# A nanobody against an MmcQ/YjbR family protein

The nanobody covers a mostly helical surface near the C-terminus of its target, an MmcQ/YjbR family DNA-binding protein from Acidobacteriaceae, along with a loop near the N-terminus. Every structure and binding effect here is an estimate from structure prediction, and none has been measured.

Target: MDAERARAFLLKMPHVVETLQWGNNLVFWVGDKAIGGKMFVLIDLDRGDKAIVSYAAGPERYGELLELDGLIPAPYMARIFWVAAGHWGAHKDSDWERELTAAYELTMRKLPPKVVRVLALPAAERKRVVAAARKAAKAKR

Starting nanobody: QVQLVETGGGLVQPGGSLRLSCTASGFTFRLYLMTWYRQAPGKQRELVAVINGDGSRTNYTDSVRGRFTISRDNTKNMVYLQMNSLKPEDTAVYYCNVSGRDSWGQGTQVTVSS

In silico complex, binder last:
């Protein structure tokens, strides 16, 4: 696994949106950020010392995952039960796909009802709502 | 590619019940929000119900809340709509939809008339 393959895998899942934030970090959301979507994966393109990829593990699996070699509490996100890896070798490819899919499913389950209703809209209407929300967010800068 | 087939529509009297089914294929079913929509003649298509991937969250438009129940079976790639206490204003073509793919079936007609 590497950043490009992980990115390609994540973007195949429904309603996943990618943003570039906090310098050179790729952030992946379930639902657009502008409508209140939630982050579930972060990839550090600057190749940080201890964390190149972080993901939502959830309270049930957090402790178990931290027992694995190569996994640490995610910087700045440990108290929301995120874990991080310092290298892609912390999991084999199939384990990465399972972990990133589990992070997606956990995050989808936690979406606020108002976000779920936007995601349920027909594609044309959903695109208009998201575009309006993005425009409103840009105007506040 | 994505295929959605609705069944279970028909003619019922007011107060009656129907169960709609939607068979889905061509995508990873358990990851997708599934919805039921309806369209009455001369009206815009409206959302009826939505269910998330693992079935843990549902939502309904106000006019059907308490009367309709959306469910899914991820082992069979099926979505259901149980419709109870049917009213003439529920008369419409009902469609299931994959919210991530903007894919629609052909629909199934529900007619509530005495």
């Amino acid at each position: 696994m590497d950043a490009e393959r992980a990115r390609a895998f994540l973007l195949k899942m429904p309603h996943v949106v990618e943003t570039l934030q906090w310098g050179n970090n790729l952030v992946f959301w379930v639902g657009d950020k502008a409508i209140g979507g939630k982050m579930f994966v972060l990839i550090d393109l600057d190749r940080g010392d201890k964390a190149i990829v972080s993901y939502a593990a959830g309270p049930e699996r957090y402790g178990e995952l931290l027992e694995l070699d190569g996994l640490i509490p995610a910087p700045y996100m440990a108290r929301i039960f995120w874990v991080a890896a310092g290298h892609w070798g912390a999991h084999k490819d199939s384990d990465w796909e399972r972990e990133l899919t589990a992070a997606y499913e956990l995050t989808m389950r936690k979406l606020p009802p108002k976000v779920v209703r936007v995601l349920a809209l027909p594609a044309a209407e959903r695109k208009r709502v998201v575009a309006a929300a993005r425009k409103a967010a840009k105007a506040k800068r | 590619q994505v295929q959605l087939v609705e069944t279970g529509g028909g003619l019922v009297q007011p107060g009656g019940s129907l169960r709609l089914s939607c068979t889905a294929s061509g995508f990873t079913f358990r990851l997708y929000l599934m919805t039921w929509y309806r369209q009455a003649p001369g009206k815009q298509r409206e959302l009826v119900a939505v269910i998330n991937g693992d079935g843990s969250r549902t939502n309904y438009t106000d006019s059907v809340r308490g009367r309709f129940t959306i469910s899914r079976d991820n082992t069979k790639n099926m979505v259901y709509l149980q419709m109870n206490s049917l009213k003439p204003e529920d008369t419409a073509v009902y469609y299931c939809n994959v919210s991530g793919r903007d894919s629609w079936g052909q629909g199934t007609q529900v007619t509530v008339s005495s």

Numbering is sequential along each chain, with no antibody scheme. Initially, the binder's CDR1 meets target Pro14, Tyr104, Glu105, Leu119 and Ala120. CDR2 reaches target Arg109 and Ala120, while CDR3 reaches His15 and the stretch from Leu119 to Arg126. Each design edits the current lead, beginning with this sequence.

## Design 1: Ser99→Tyr

Binder Ser99, in CDR3, hydrogen-bonds to target His15, Arg126 and the Leu119 backbone, and rests against Ala120. With tyrosine, predicted binding is reduced. The model finds no reliable placement for the binder, perhaps because the ring is too bulky here. The edit is dropped.

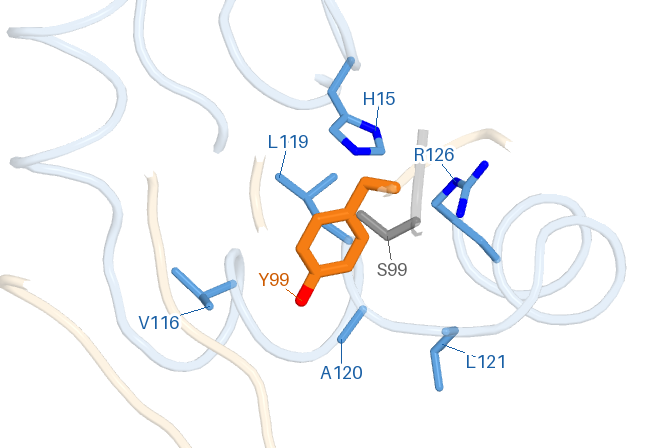
Ser99→Tyr near target His15, Leu119 and Arg126, with the old side chain gray, the new one orange and target residues blue. These views use one predicted model apiece and draw its polar contacts as dashes; the description keeps to bonds found in a majority of the models.

## Design 2: Leu31→Asn, Leu33→Phe, Ser99→Ile

In CDR1, binder Leu31 touches target Pro14, Tyr104 and Glu105, and binder Leu33 touches Leu119. Binder Ser99 has its bonds around target His15. The combination is computed to be unfavorable and is discarded. The binding geometry is uncertain, and no single edit can be blamed.

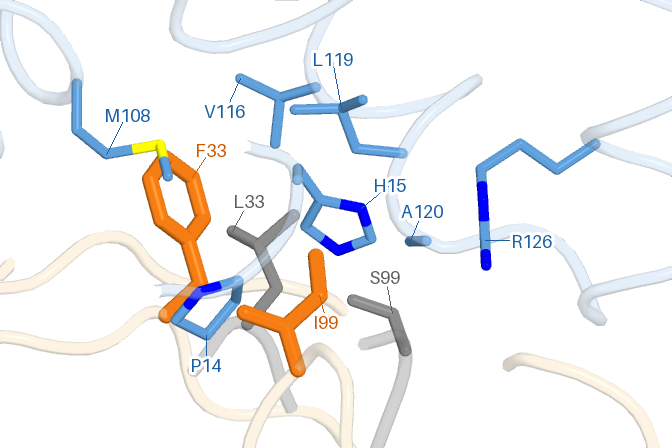
Ser99→Ile and Leu33→Phe beside target His15, Met108 and Leu119.

## Design 3: Asn59→Asp

Binder Asn59, in CDR2, only grazes target Arg117. Predicted binding is greatly improved, and this becomes the current lead. Asp59 forms a salt bridge with Arg117, and binder Asn52 gains contact with target Met108. Adding negative charge at almost constant size probably explains the gain, even though binder Arg65 now also lies near Arg117.

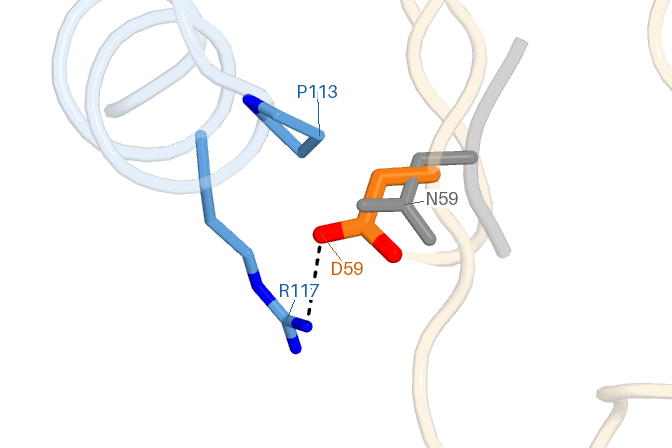
Asn59→Asp with target Pro113 and Arg117.

## Design 4: Ser56→Lys

Binder Ser56, in CDR2, lies against target Arg109. The edit is computed to be favorable, so Lys56 joins Asp59 in the current lead. The contacts do not explain why. Lysine still touches Arg109 but brings a like charge, and binder Asp54 approaches the similarly charged target Glu105. Binder Arg30 loses its salt bridge to Glu105, and binder Leu31 leaves Tyr104 and Glu105.

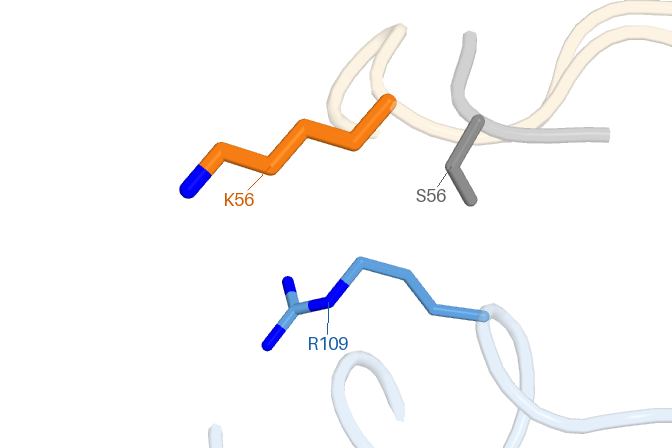
Ser56→Lys next to target Arg109.

## Design 5: Leu33→Ile

Binder Leu33 now sits against target Met108 and Leu119. Its branched isomer is computed to be strongly unfavorable, and the current lead stands. Yet Ile33 adds contact with target Val116 and Ala120, binder Arg30 and Leu31 recover their partners, and the like-charge pairings from Design 4 disappear. Nothing in these contacts accounts for the loss.

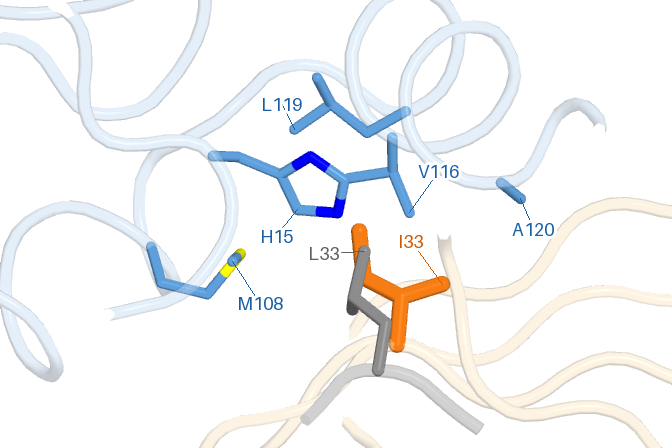
Leu33→Ile among target Met108, Val116, Leu119 and Ala120.

## Design 6: Asp102→Glu

Binder Asp102, in CDR3, touches target Ala123 and hydrogen-bonds to the backbone of Ala123 and Ala124. Lengthening it reduces predicted binding, so aspartate stays. Glu102 holds Ala123 but loses Ala124, and the backbone of binder Tyr60 loses a bond to target Arg117. The shorter acid probably positions its carboxylate better for the backbone NH groups at the start of this helix.

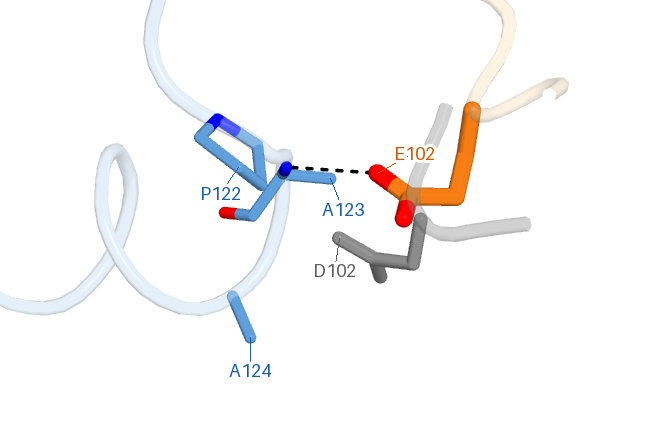
Asp102→Glu beside target Pro122, Ala123 and Ala124.

## Design 7: Leu33→Ile, Lys56→Ser, Arg57→Val

Binder Leu33 touches target Met108 and Leu119, and binder Lys56 lies against Arg109. Binder Arg57, in CDR2, hydrogen-bonds to the backbone of target Arg109 and Leu111. Predicted binding is improved, and all three edits enter the current lead.

Ile33 extends to target Val116 and Ala120, Val57 settles against Pro113 and Val116, and Ser56 only brushes Arg109. Binder Arg30 and Leu31 regain their contacts. Less positive charge near Arg109 and more nonpolar contact may both help. Since Ile33 alone was unfavorable, the CDR2 pair matters, though its members cannot be separated.

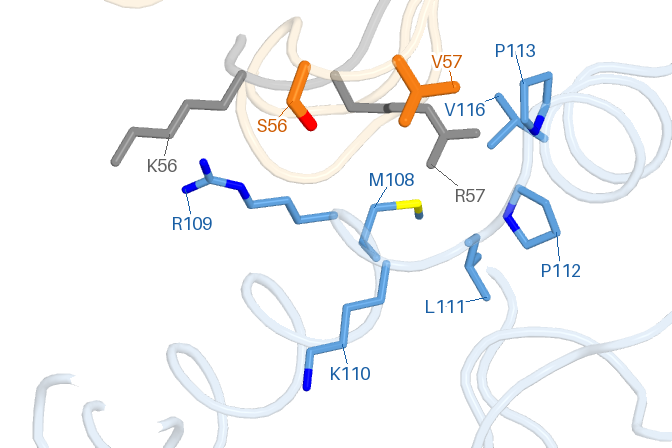
Arg57→Val and Lys56→Ser near target Arg109, Leu111, Pro113 and Val116.

## Design 8: Arg30→Leu

Binder Arg30, in CDR1, forms a salt bridge with target Glu105. Leucine is computed to be unfavorable and is not kept. It hardly reaches Glu105, which binder Leu31 also loses, while binder Asn52 leaves target Val116. The charge pair appears useful in this background, although Design 4 advanced without it.

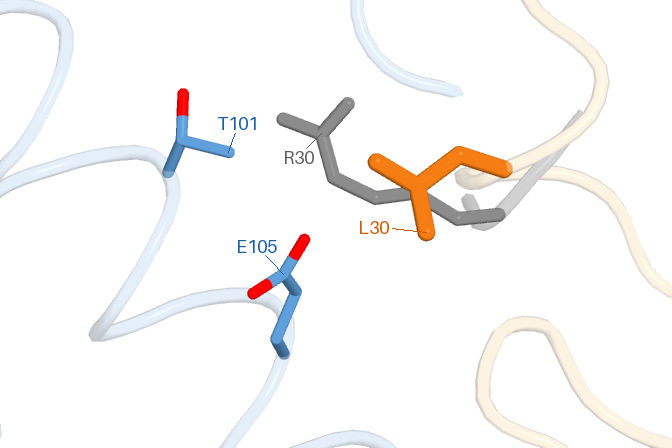
Arg30→Leu with target Thr101 and Glu105.

## Design 9: Asn52→Gln

Binder Asn52, in CDR2, nestles against target Met108 and Val116. Predicted binding is sharply reduced, and asparagine stays. Gln52 keeps the same partners, and binder Thr35 and Ser99 even gain contacts. The extra methylene may fit poorly, but the contacts show no clear cause.

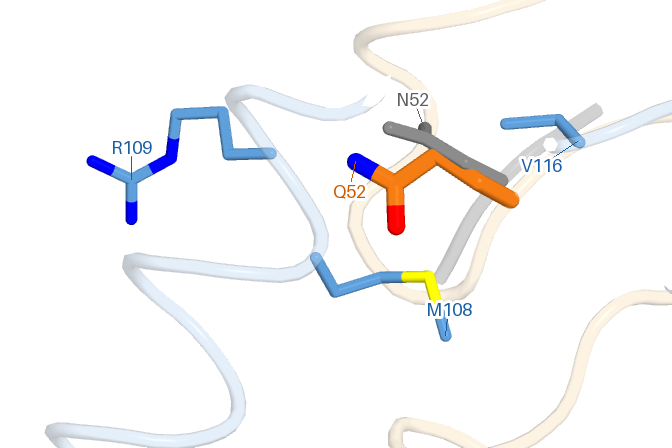
Asn52→Gln near target Met108, Arg109 and Val116.

## Design 10: Ser99→Phe

In the current lead, binder Ser99 hydrogen-bonds to target His15. Phenylalanine proves strongly unfavorable in the computation and is dropped. It lies against target Pro14 and His15 and bonds to Arg126 through its backbone, but the His15 hydrogen bond is gone. Together with Design 1, this suggests that an aromatic ring is a poor substitute for a small polar group here.

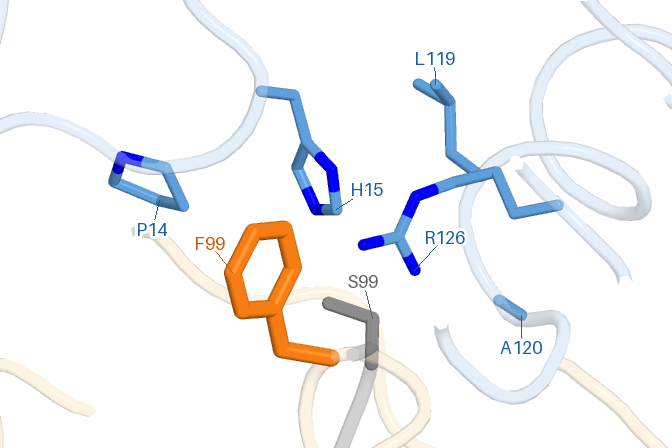
Ser99→Phe beside target Pro14, His15 and Arg126.

## Design 11: Ile33→Leu

Binder Ile33 touches target Met108, Val116, Leu119 and Ala120. On returning to leucine, predicted binding is reduced, so Ile33 remains. Leu33 loses Ala120 and binder Asn52 loses Val116, despite new contacts from binder Thr35, Tyr37 and Val50. This isolates a benefit of isoleucine alongside Ser56 and Val57. Design 5 gave the opposite preference, so the better shape seems to depend on CDR2.

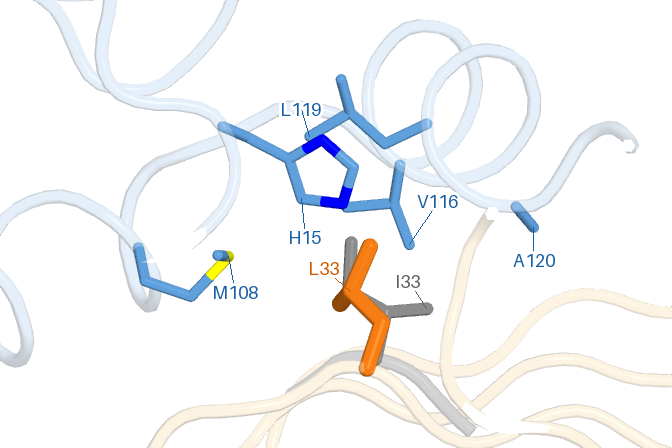
Ile33→Leu among target Met108, Val116, Leu119 and Ala120.

## Design 12: Arg30→Lys, Ile33→Leu, Gly100→Leu

Binder Arg30 pairs with target Glu105, and binder Ile33 covers the patch around Val116. Binder Gly100, in CDR3, makes a backbone-to-backbone hydrogen bond with target Ala123. Predicted binding is greatly reduced, and the set is discarded. Lys30 keeps the salt bridge, Leu33 loses Met108 and Ala120, and Leu100 trades the backbone bond for contact with target Pro14 and His15. Leu33 alone costs less, suggesting that at least one other edit contributes.

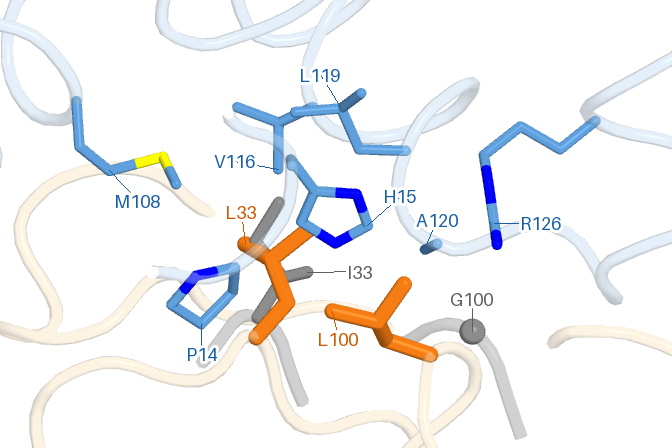
Ile33→Leu and Gly100→Leu near target Pro14, His15, Val116 and Leu119.

## Design 13: Asn52→Asp

Binder Asn52 contacts target Met108 and Val116. The matching acid is computed to be highly unfavorable, leaving the current lead in place. Asp52 retains Met108 but loses Val116. A charge is probably costly against these nonpolar groups. Since glutamine also fares badly, both length and neutrality may matter.

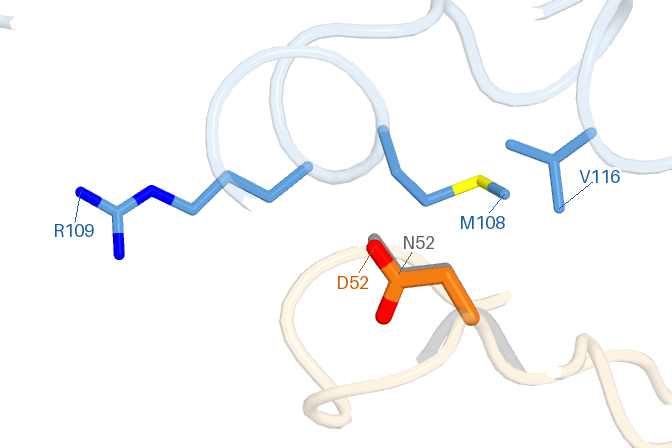
Asn52→Asp near target Met108, Arg109 and Val116.

## Design 14: Tyr32→Ser, Asn52→Leu, Asp59→Gly

Binder Tyr32, in CDR1, rests on target Pro14, and binder Asn52 on Met108 and Val116. Binder Asp59 touches target Pro113 and pairs with Arg117. Together, the edits bring a large reduction in predicted binding, and none is kept. Ser32 scarcely meets Pro14, Leu52 keeps its partners, and Gly59 has no stable contact. Binder Ile33 and Val57 also lose some packing. The missing salt bridge is a likely contributor, given Design 3, but is not isolated.

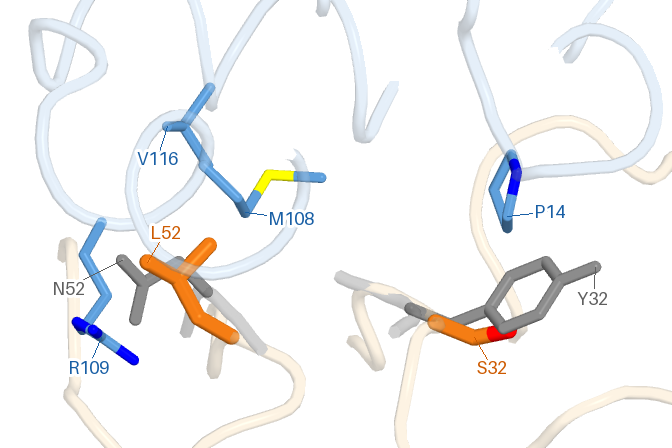
Asn52→Leu and Tyr32→Ser with target Pro14, Met108 and Val116.

## Design 15: Ser99→Asp

The partner of binder Ser99 is target His15, through a hydrogen bond. Predicted binding is essentially unchanged, and serine is retained. Asp99 preserves the bond and also leans against the histidine. The position appears to tolerate another short polar side chain.

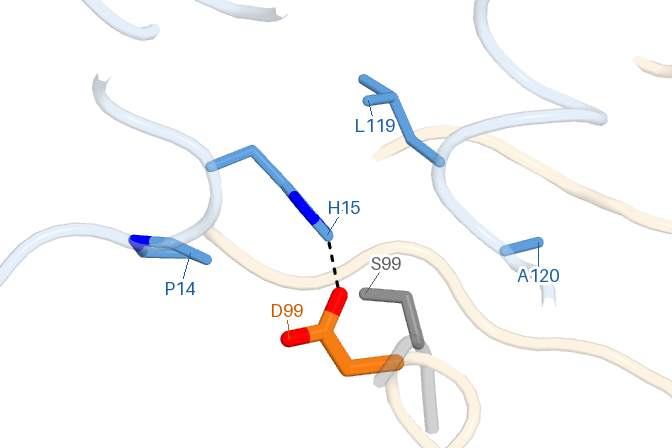
Ser99→Asp near target Pro14, His15 and Leu119.

## Design 16: Asp54→Gly

Binder Asp54, in CDR2, lies against target Arg109 and forms a salt bridge with it. The edit is computed to be about neutral, so the current lead stands. Gly54 has no lasting target contact, while binder Thr35 gains Ala120. This salt bridge seems to add little, perhaps because water competes for the charges.

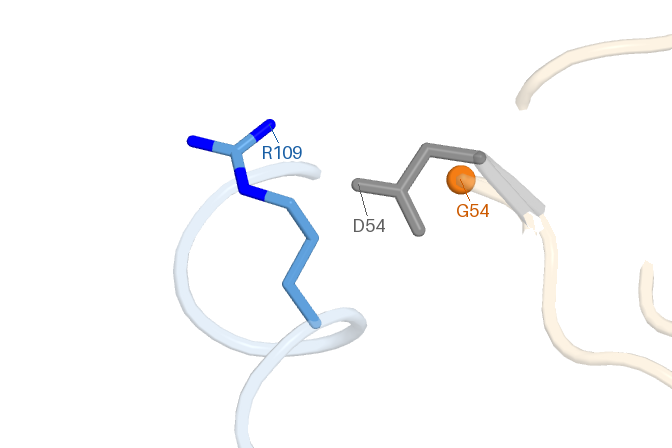
Asp54→Gly beside target Arg109.

## Design 17: Val50→Tyr

Binder Val50, in CDR2, lightly contacts target Val116, Arg117 and Ala120. With the larger residue, predicted binding is reduced, and valine stays. Tyr50 packs against these same residues and other contacts appear, but binder Asn52 loses Val116. The ring may be displacing a better-fitting arrangement.

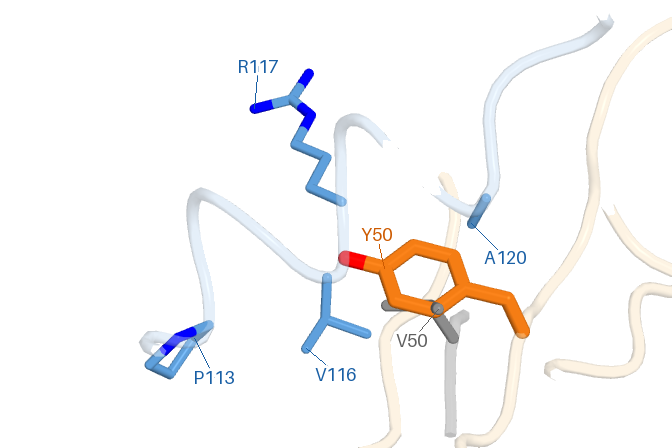
Val50→Tyr among target Pro113, Val116, Arg117 and Ala120.

## Design 18: Tyr32→Val, Thr35→Phe, Ser99→Gln

Binder Tyr32 rests on target Pro14, binder Thr35 skims Ala120, and binder Ser99 bonds to His15. This set is computed to be strongly unfavorable and is dropped. No dependable binding geometry emerges. Crowding at binder positions 35 and 99 is plausible, but the edits cannot be judged individually.

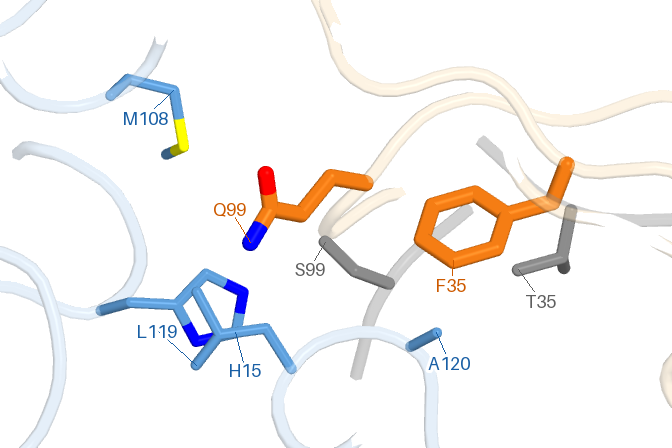
Ser99→Gln and Thr35→Phe near target His15, Leu119 and Ala120.

## What this target wants from a binder

Design 7 is the best overall, carrying Leu33→Ile, Arg57→Val and Asn59→Asp relative to the start. Its predicted binding is greatly improved, and its interface is modelled with confidence.

Final nanobody: QVQLVETGGGLVQPGGSLRLSCTASGFTFRLYIMTWYRQAPGKQRELVAVINGDGSVTDYTDSVRGRFTISRDNTKNMVYLQMNSLKPEDTAVYYCNVSGRDSWGQGTQVTVSS

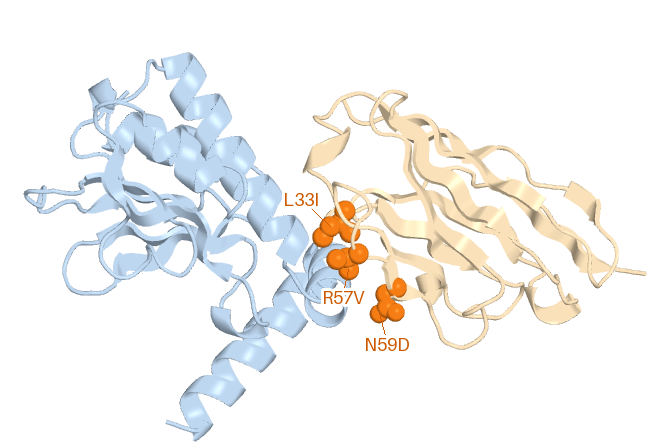
The final complex, with the target pale blue, the binder pale orange and side chains that differ from the start as orange spheres.

The predictions favor an acid at binder position 59, facing target Arg117. Over the nonpolar patch of target Met108, Pro113, Val116, Leu119 and Ala120, they favor binder Ile33 in combination with Ser56 and Val57, with a compact, neutral Asn52 and a small Val50 alongside.

Elsewhere, they favor binder Arg30 opposite target Glu105, a short polar serine or aspartate at binder position 99 for His15, and binder Asp102 against the backbone around Ala123. Binder Leu31 and Tyr32 cover target Pro14, and binder Gly100 bonds to Ala123, though none is edited alone. The salt bridge from binder Asp54 appears dispensable.

The computed results argue against aromatic rings at binder positions 50 and 99, a longer or acidic side chain at 52, a longer acid at 102, and leucine at 30. Extra contacts alone do not ensure better predicted binding, and the preference at position 33 reverses with its CDR2 neighbors.